# Fitting an antibody Fv to staphostatin B

An arginine in a loop of the bacterial protein staphostatin B was the most distinctive feature of the site. In the starting antibody model, it lay among acidic and aromatic side chains of the light chain.

Target sequence: MYQLHFIHINDDALTLTKSKQDTIHLFIGNWINPSAQKSISIRTGVDTNHNQYQILQIDTEHQRIKLTSEEDPQLMYILDYEDTNHIFIQTSVKNSYGTSRPIRYEKF

Starting Fv: VH: EVQLQQSGAELARPGASVKLSCKASGYTFTKYGIQWVKQRPGQGLEWIGAIFPKDGDTRYIQNFKGKATLTADKSSSTAYMQLSSLASEDSAVYYCAREDFLTSGSETDYWGQGTSVTVSS VL: DIVMTQSPASLSMAIGEKVTIRCITSTDVEKDVNWYQQKPGEPPKLLISETTKLQPGVPSRFSSSGYGTDFVFTIENMLSEDVADYYCLQDKYYPYTFGGGTKLEIK

In silico complex, binder last:
């Protein structure tokens, strides 16, 4: 059984440039890592039934976004785009051990 | 085929600096990390740090912060490690190795041949 | 930094005997422990990744198990070509850390 996570990105679309919006859109979808038995659904918007994530950084040059959990503000996700079917995800806990190694997810 | 070719042996005096190179070929340099590992004669392996050539981001183990500086040149597919303020304990073989970010593992173990650094007074 | 406590530091075994090497981590690393073999004058060679993933070309007499903080590496039926130094490594969190190593010799 895959461990399912939901990431709802609070994207405050009124303040984002088109290039930043396009960068966020790269990550929208359903992603799976069969080796780790994990899946992640990434969407935009507000959903009070799921953990909300605030955008800490959008790097349009490297196609990377950094998110922090509203529920656990010390938790950070780093999302890196590889191609239409693959992304990398790292986790970090502020002021603890370093960032996890990147884990590749494929689009489902 | 994937290869990591390291620069030749270094002989240095205490207090000097050396810059070791690790030239990658046979793969897309920016899709993988480069790690560095130290081994003193007859001793175990010590992880030094890693660099992500895509953006130049680095990680260091505490003992090597201030001692080692990792850089990468995307145009030449070469990673570098500079060791500063050399002392006798820095005499060792230094390996570079490719870090694969995939979980499937089977293609992840590519190491350079090692570079010997000797610090003599 | 995550401490990897590897034991024993050295081990003498007869051909055909079972080799057991243990690594204990100072924090939970799930399955993210790798095992390396190193022979004199050579770089380390990855034998097992993610605790149980045997690398291509590595004989099935090599295996490993564990989860969280306690990991065991095993060689069934030791052969003379298995004489080497062995290291565990955690690669869940940066900085990565090696165990202290185990020198394996023929009795």
């Amino acid at each position: 059984m895959y461990q399912l996570h939901f990431i709802h990105i609070n994207d405050d679309a009124l303040t984002l440039t088109k290039s930043k919006q396009d960068t966020i859109h790269l990550f929208i979808g359903n992603w799976i890592n069969p080796s780790a038995q994990k899946s992640i659904s990434i969407r935009t918007g507000v959903d009070t039934n799921h953990n909300q994530y605030q955008i800490l950084q959008i790097d349009t040059e490297h196609q990377r976004i950094k998110l922090t959990s509203e529920e656990d503000p010390q938790l950070m996700y780093i999302l890196d785009y590889e191609d239409t079917n693959h992304i990398f995800i790292q986790t970090s806990v502020k002021n603890s051990y370093g960032t996890s190694r990147p884990i590749r997810y494929e689009k489902f | 085929e994937v290869q990591l070719q390291q620069s030749g042996a270094e002989l240095a005096r205490p207090g000097a600096s050396v810059k070791l190179s690790c030239k990658a070929s046979g793969y897309t340099f920016t899709k993988y990390g480069i790690q560095w590992v130290k081994q003193r004669p007859g001793q175990g392996l010590e992880w030094i740090g890693a660099i992500f050539p895509k953006d130049g981001d680095t990680r260091y183990i505490q003992n090597f912060k201030g001692k080692a500086t990792l850089t990468a040149d995307k145009s030449s597919s070469t990673a570098y490690m500079q060791l500063s303020s050399l002392a006798s304990e820095d005499s060792a073989v230094y390996y570079c190795a490719r870090e694969d970010f995939l979980t499937s593992g089977s293609e992840t173990d590519y190491w350079g041949q090692g570079t010997s650094v000797t610090v003599s007074s | 930094d995550i401490v990897m406590t590897q034991s024993p530091a050295s081990l003498s075994m007869a051909i055909g005997e079972k080799v057991t090497i243990r690594c204990i981590t100072s924090t939970d690393v799930e399955k993210d422990v790798n095992w390396y073999q190193q022979k004199p004058g050579e770089p380390p060679k990855l034998l097992i990744s993610e605790t149980t993933k045997l690398q291509p070309g590595v004989p099935s007499r090599f295996s490993s198990s564990g989860y969280g903080t306690d990991f065991v590496f095993t060689i069934e039926n030791m052969l003379s070509e298995d004489v080497a130094d062995y290291y565990c490594l955690q690669d869940k969190y940066y900085p990565y850390t090696f165990g202290g190593g185990t020198k394996l010799e023929i009795k």

Every structure and outcome below was computed, and nothing was measured. HC and LC mark the antibody's heavy and light chains, and unprefixed residues belong to the target. Numbering runs sequentially along each chain. Each step edited the parent, meaning the best design up to that point.

At the outset, LC D32, E50 and D91 formed salt bridges with the arginine, R101, while LC Y93 and Y94 lay along the loop leading to it. HC F101 packed against F88 and P102, and HC K54 and D55 paired with D80 and R64, respectively.

## Step 1: HC D57E

HC D57E gave a predicted binder on par with the parent. The aspartate, in CDR-H2, had no stable target contact, whereas the longer glutamate reached R64 to form a salt bridge. This pairing apparently added little, and the edit was not kept.

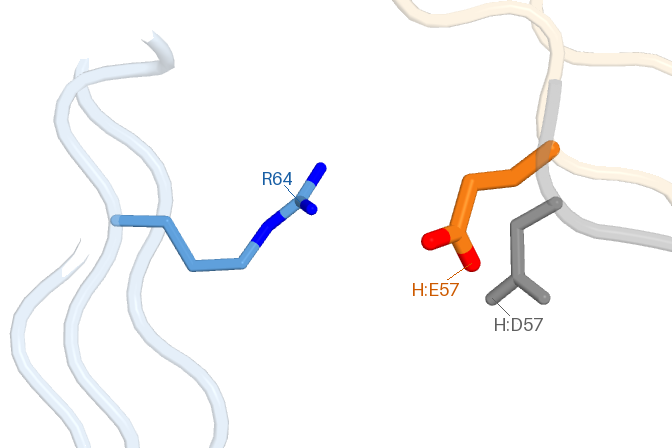
HC D57E beside target R64, with the old side chain in gray, the new one in orange and the target in blue. These views use one predicted model apiece and draw its polar contacts as dashes; a bond that most other predictions lack is treated as absent in the text.

## Step 2: LC E50N

Predicted binding held steady after LC E50N. The CDR-L2 glutamate had hydrogen-bonded to S35 and paired with R101, while the neutral asparagine only brushed S35. Other acids near R101 may have made this one dispensable. The parent stayed.

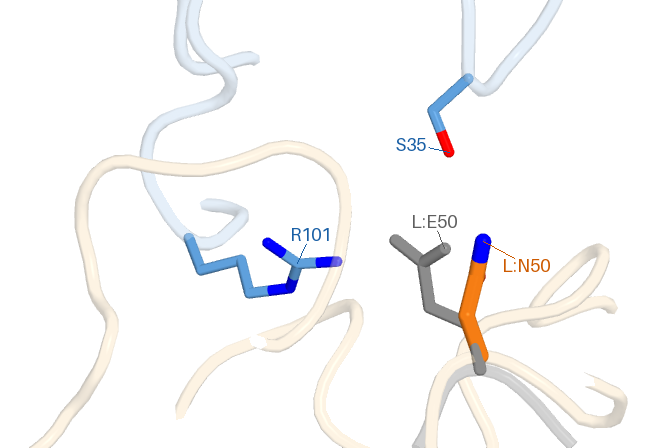
LC E50N with target S35 and R101.

## Step 3: LC E50K

With LC E50K in place, the target was predicted to be engaged far worse than by the parent. No reliable pose emerged, and the edit was dropped. Since a neutral residue had been tolerated here, the likely problem was placing a positive charge beside R101.

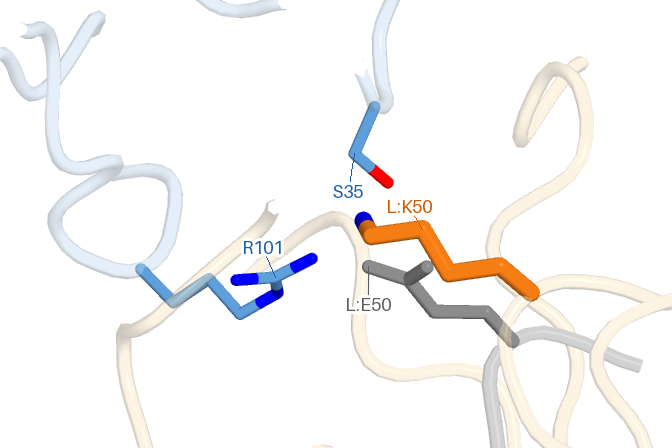
LC E50K with target S35 and R101.

## Step 4: HC D55A/LC Y93W

Predicted binding after HC D55A/LC Y93W was better than the parent's, and both edits were carried forward. The alanine still packed against H62 but gave up the salt bridge to R64, which HC D57 took over. In CDR-L3, tryptophan kept the tyrosine's contacts with Y97 and S100 and added T99, plausibly because its larger ring covered more of the loop.

Elsewhere, HC K31 gained packing against E82 and HC F52 against F88, while R101 lost its salt bridge to LC E50 and its backbone hydrogen bond to LC K92. Neither edit was tested alone.

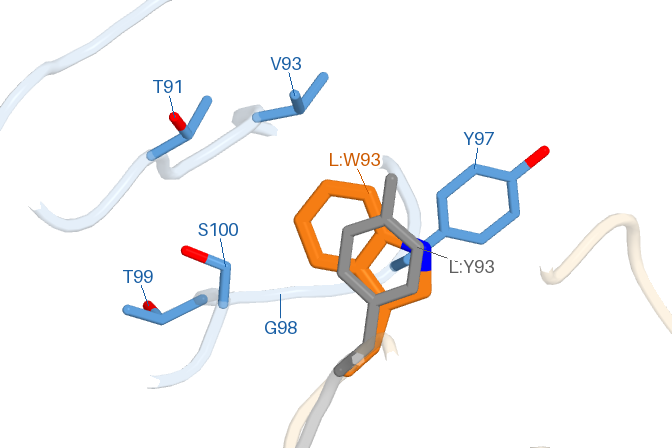
LC Y93W with target T91, V93 and Y97 through S100.

## Step 5: HC R59I/HC L102I/LC Y94P

HC R59I/HC L102I/LC Y94P was likely a far poorer binder than the parent, and it was discarded without a dependable pose. HC R59 had grazed Q90 and T99, and HC L102 had packed against R104. LC Y94 had covered S100, R101 and P102 and made a backbone hydrogen bond with T99. Proline lacks both an aromatic ring and an amide hydrogen, making it a plausible but unproven culprit.

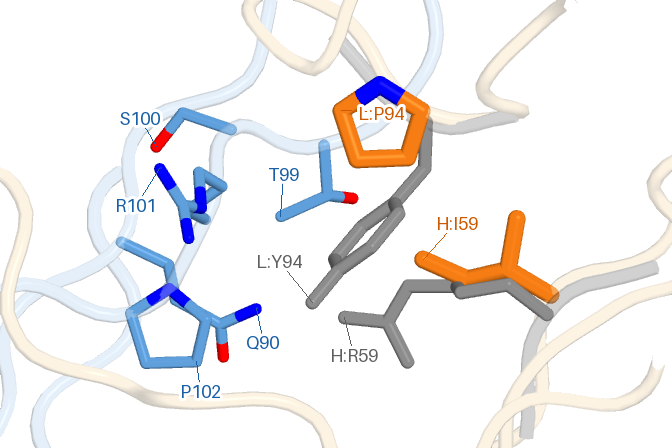
LC Y94P and HC R59I with target Q90 and T99 through P102.

## Step 6: LC D91W

Modelled binding was essentially unchanged by LC D91W, so the parent stayed. The CDR-L3 aspartate had held R101 through a salt bridge and a backbone hydrogen bond, and tryptophan packed against it instead. An aromatic face suits arginine's flat, charged end and may have offset the loss, as may a new hydrogen bond from the HC T103 backbone to R101.

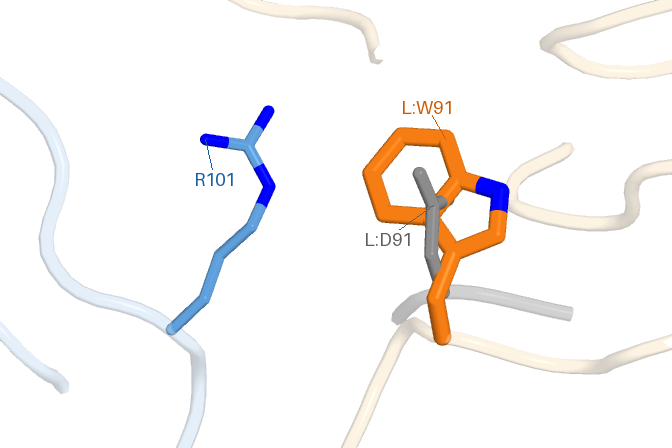
LC D91W with target R101.

## Step 7: HC Y32S/HC A55D

With HC Y32S/HC A55D in place, predicted engagement matched the parent's, and neither edit was kept. HC position 32, in CDR-H1, had no lasting contact in either form. The restored HC D55 regained its salt bridge to R64, while HC K54 lost its own to D80. That reversing the alanine cost little suggested LC W93 had supplied most of the gain in step 4.

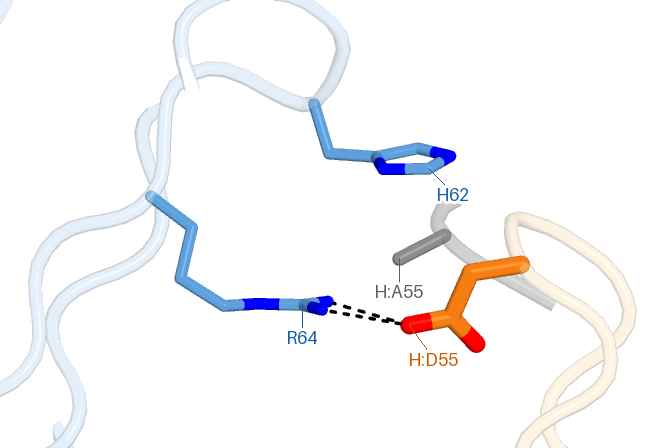
HC A55D with target H62 and R64.

## Step 8: HC K54R

Computed binding after HC K54R was on par with the parent's. Arginine preserved the lysine's hydrogen bonds to the backbone of H62 and Y81 but not its salt bridge to D80. A long, basic hydrogen-bond donor of either kind seemed adequate, and lysine was retained.

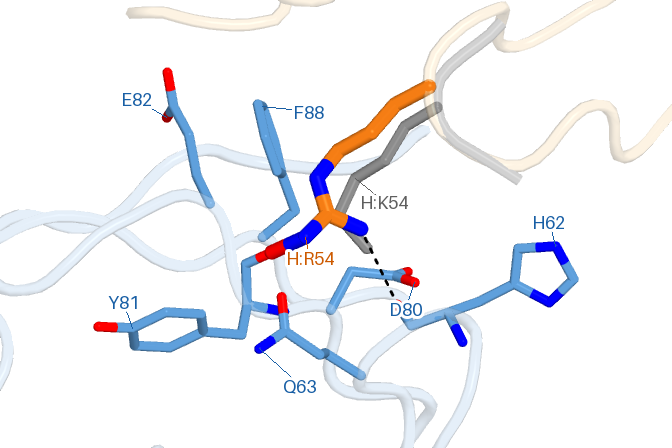
HC K54R with target H62, Q63, D80, Y81, E82 and F88.

## Step 9: HC E99Y/LC K92G

HC E99Y/LC K92G was predicted to be a much poorer binder than the parent and was rejected. HC E99, in CDR-H3, had only skimmed R101, and LC K92 had skimmed S100 and R101. Such light contacts did not explain why the variant lacked a reliable pose. Tyrosine might have crowded the arginine, or glycine might have loosened CDR-L3.

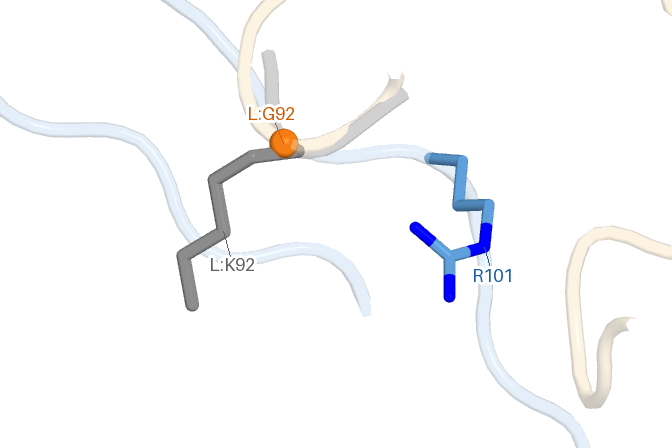
LC K92G, overlaid on the parent's pose, with target R101.

## Step 10: HC L102Q/LC D32G

Predicted binding stayed level after HC L102Q/LC D32G, and the parent was unchanged. In CDR-H3, the leucine's packing against R104 gave way to a hydrogen bond from the glutamine's backbone to N33. In CDR-L1, glycine removed a salt bridge to R101. Once again, an individual acid near the arginine appeared expendable.

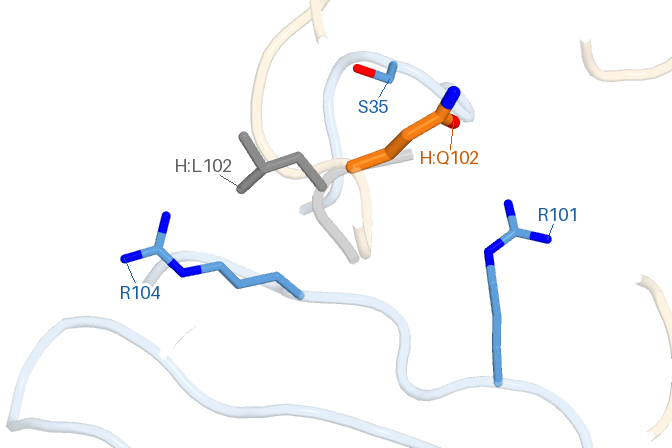
HC L102Q with target S35, R101 and R104.

## Step 11: HC F101Y/HC L102F

With HC F101Y/HC L102F in place, the target was predicted to be engaged better, and this variant became the parent. Tyrosine kept the packing against F88 and P102 but lost a backbone hydrogen bond with R104. The new phenylalanine made no stable contact where leucine had met R104.

The edited residues' own contacts thus did not explain the gain. It may have come indirectly, since LC D91 now packed against R101 and LC K92 recovered its backbone hydrogen bond there.

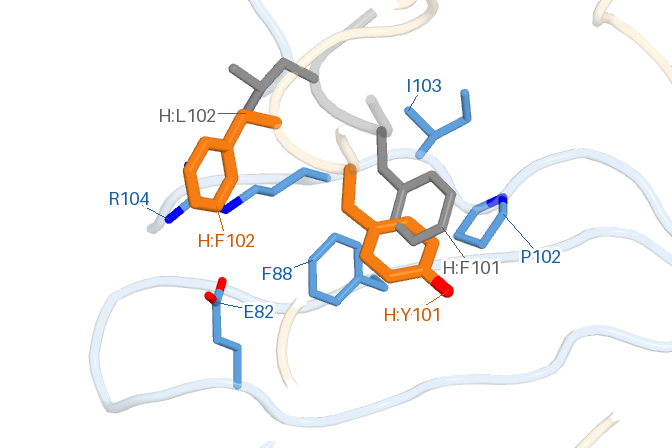
HC F101Y and HC L102F with target E82, F88, P102, I103 and R104.

## Step 12: HC K54S/LC Y94K

Predicted binding after HC K54S/LC Y94K was far worse than the parent's. The variant had no trustworthy pose and was set aside. Serine was probably too short to reproduce the lysine's hydrogen bonds to the H62 and Y81 backbone. The LC edit replaced a ring lying on S100, R101 and P102 with a positive charge that could repel the arginine. Either change might have been responsible.

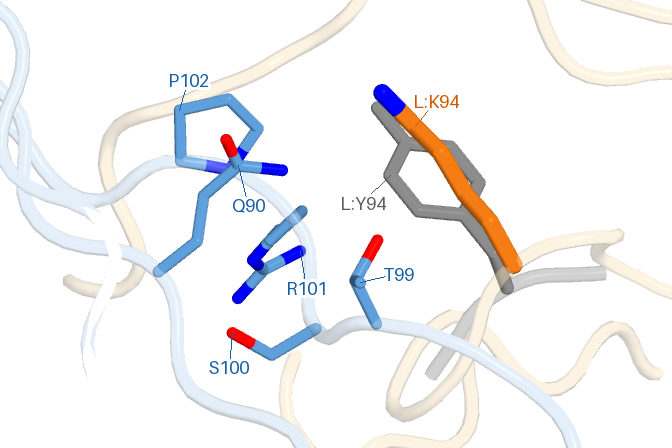
LC Y94K with target Q90 and T99 through P102.

## Step 13: LC K92I

LC K92I was likely a poorer binder than the parent and was not adopted. Isoleucine preserved the backbone hydrogen bond with R101, but neighboring LC D91 stopped packing against that residue. The branched side chain may have shifted the loop without gaining a contact in return.

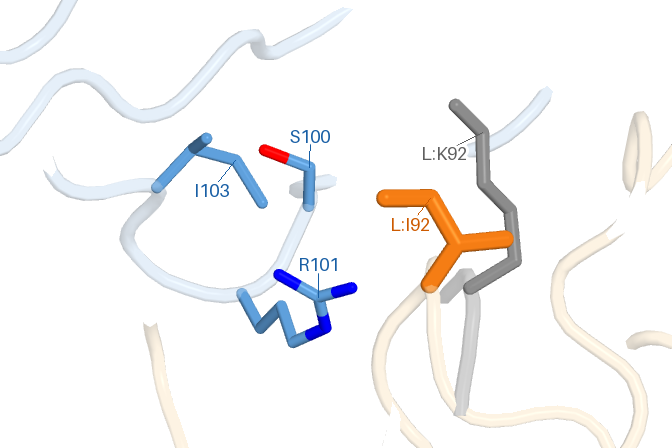
LC K92I with target S100, R101 and I103.

## Step 14: HC F52I/LC D91S/LC Y96G

Predicted binding deteriorated sharply with HC F52I/LC D91S/LC Y96G, and the parent stayed. HC I52 still packed against P102. LC S91 kept its backbone hydrogen bond to R101 but lost the salt bridge and packing, while LC G96 lost the tyrosine's contact with R101. Shrinking both LC side chains probably left the arginine poorly enclosed, although the edits were not separated.

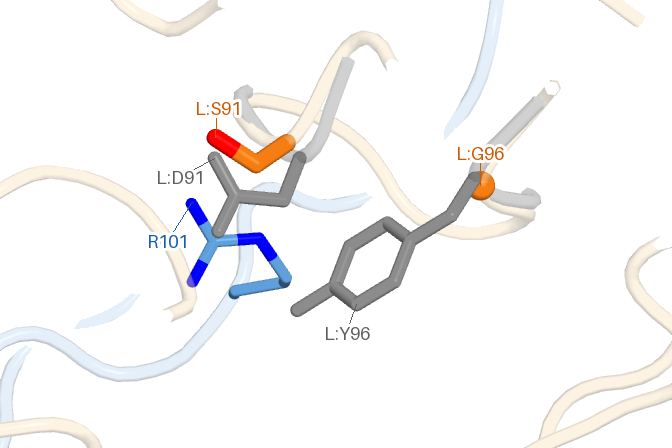
LC D91S and LC Y96G with target R101.

## Step 15: HC T103Y/LC Y94M/LC Y96F

With HC T103Y/LC Y94M/LC Y96F in place, modelled engagement was worse than the parent's, so none was kept. HC Y103 added packing against R104, and LC F96 still met R101. LC M94 retained the backbone bond with T99 and contact with R101 but lost S100 and P102. A flexible chain may have covered this surface less well than a ring.

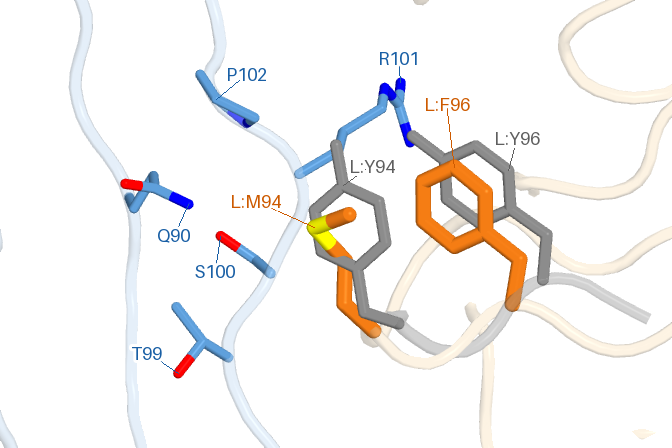
LC Y94M and LC Y96F with target Q90 and T99 through P102.

## Step 16: HC R59Y/HC T103S/LC K92I

Predicted binding after HC R59Y/HC T103S/LC K92I was better than the parent's, and all three were carried forward. Where the CDR-H2 arginine had only grazed the target, tyrosine hydrogen-bonded to Q90 and packed against T99. HC S103 lightly touched N33, S35 and R104, and LC I92 added packing against S100. Salt bridges also appeared from HC K54 to D80 and from LC E30 to K38.

Because LC K92I alone had been unfavorable, the gain probably depended on the HC edits, with the tyrosine offering the clearest rationale.

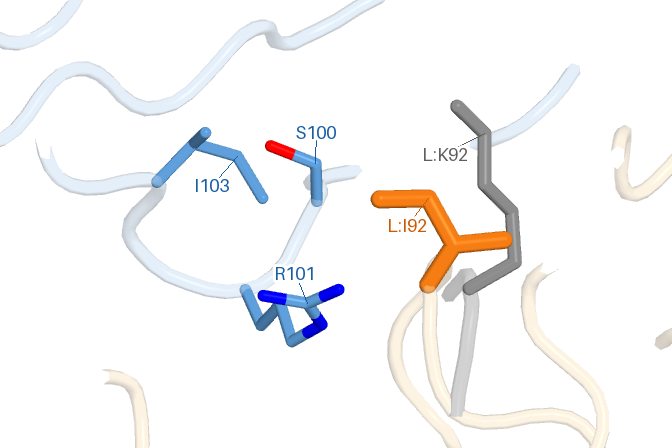
LC K92I with target S100, R101 and I103.

## Step 17: HC Y101F

HC Y101F was likely a better binder than the parent and replaced it. The restored phenylalanine packed against R101 as well as F88 and P102. HC F102 now rested on E82 and F88, and HC S104 hydrogen-bonded to S35, although R101 lost the LC E50 salt bridge and LC Y96 packing. Removing the hydroxyl may have let CDR-H3 settle more closely on this largely nonpolar patch.

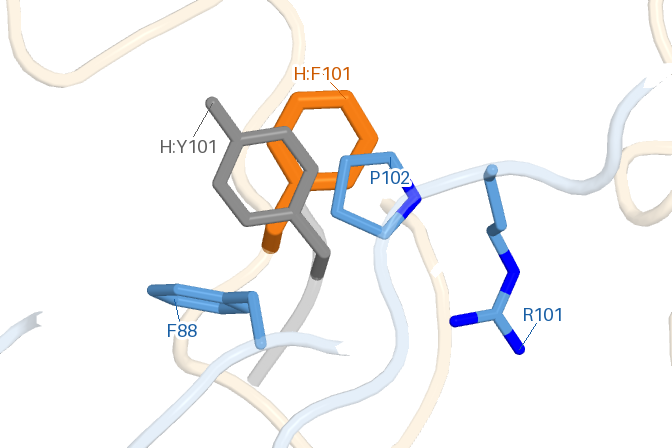
HC Y101F with target F88, R101 and P102.

## Step 18: HC E107I/LC E30G

Predicted binding held steady after HC E107I/LC E30G, and the parent stayed. Neither the CDR-H3 position nor the CDR-L1 position had a persistent target contact before or after, consistent with the neutral result. LC Y96 regained packing against R101 without evident benefit.

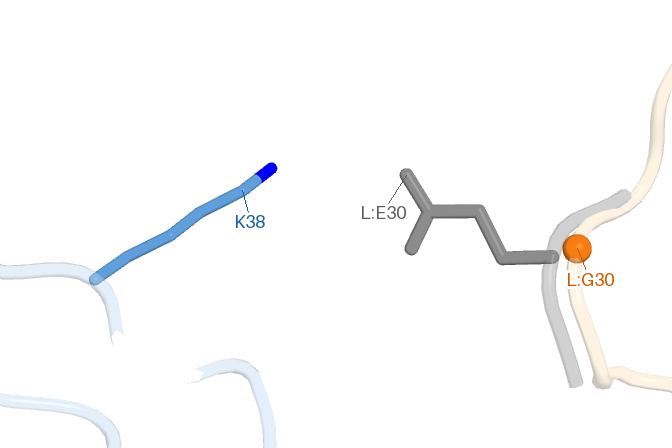
LC E30G with target K38.

## The resulting design

The best design came from step 17 and differed from the start by HC D55A/R59Y/L102F/T103S and LC K92I/Y93W. Its modelled interface was confident, and its predicted binding was far better than the starting antibody's.

Final Fv: VH: EVQLQQSGAELARPGASVKLSCKASGYTFTKYGIQWVKQRPGQGLEWIGAIFPKAGDTYYIQNFKGKATLTADKSSSTAYMQLSSLASEDSAVYYCAREDFFSSGSETDYWGQGTSVTVSS VL: DIVMTQSPASLSMAIGEKVTIRCITSTDVEKDVNWYQQKPGEPPKLLISETTKLQPGVPSRFSSSGYGTDFVFTIENMLSEDVADYYCLQDIWYPYTFGGGTKLEIK

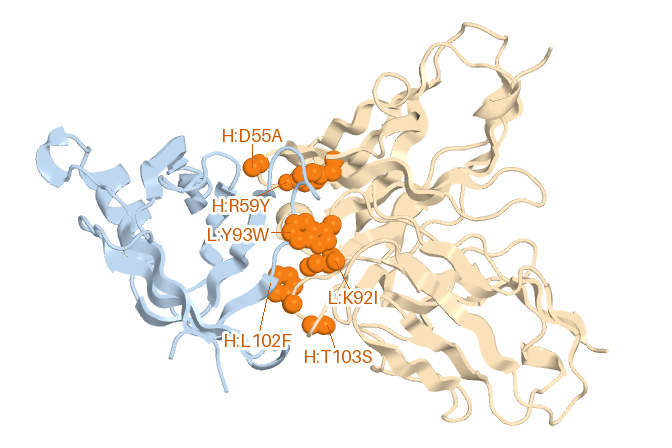
The whole final complex, with the target in pale blue, the antibody in pale orange and side chains that differ from the start as orange spheres.

## What the predictions favored

The predictions favored aromatic coverage of the target segment from Y97 to P102. Tryptophan at LC 93 and tyrosine at LC 94 lay along the loop, secured by backbone hydrogen bonds from LC 92 and 94. Phenylalanines at HC 101 and 102 covered the surface around F88, and tyrosine at HC 59 supplied both a ring for T99 and a hydrogen bond for Q90.

R101 was best served by acidic or aromatic neighbors, including aspartate or tryptophan at LC 91, although no single salt bridge tested seemed essential. Near H62, the models accepted lysine or arginine at HC 54, with an acid at HC 55 or 57 to meet R64.

The clearest thing to avoid was a positive charge at LC 50. Replacing LC Y94 with a nonaromatic residue and shrinking LC 91 and 96 together were also disfavored, though both were tested only alongside other edits.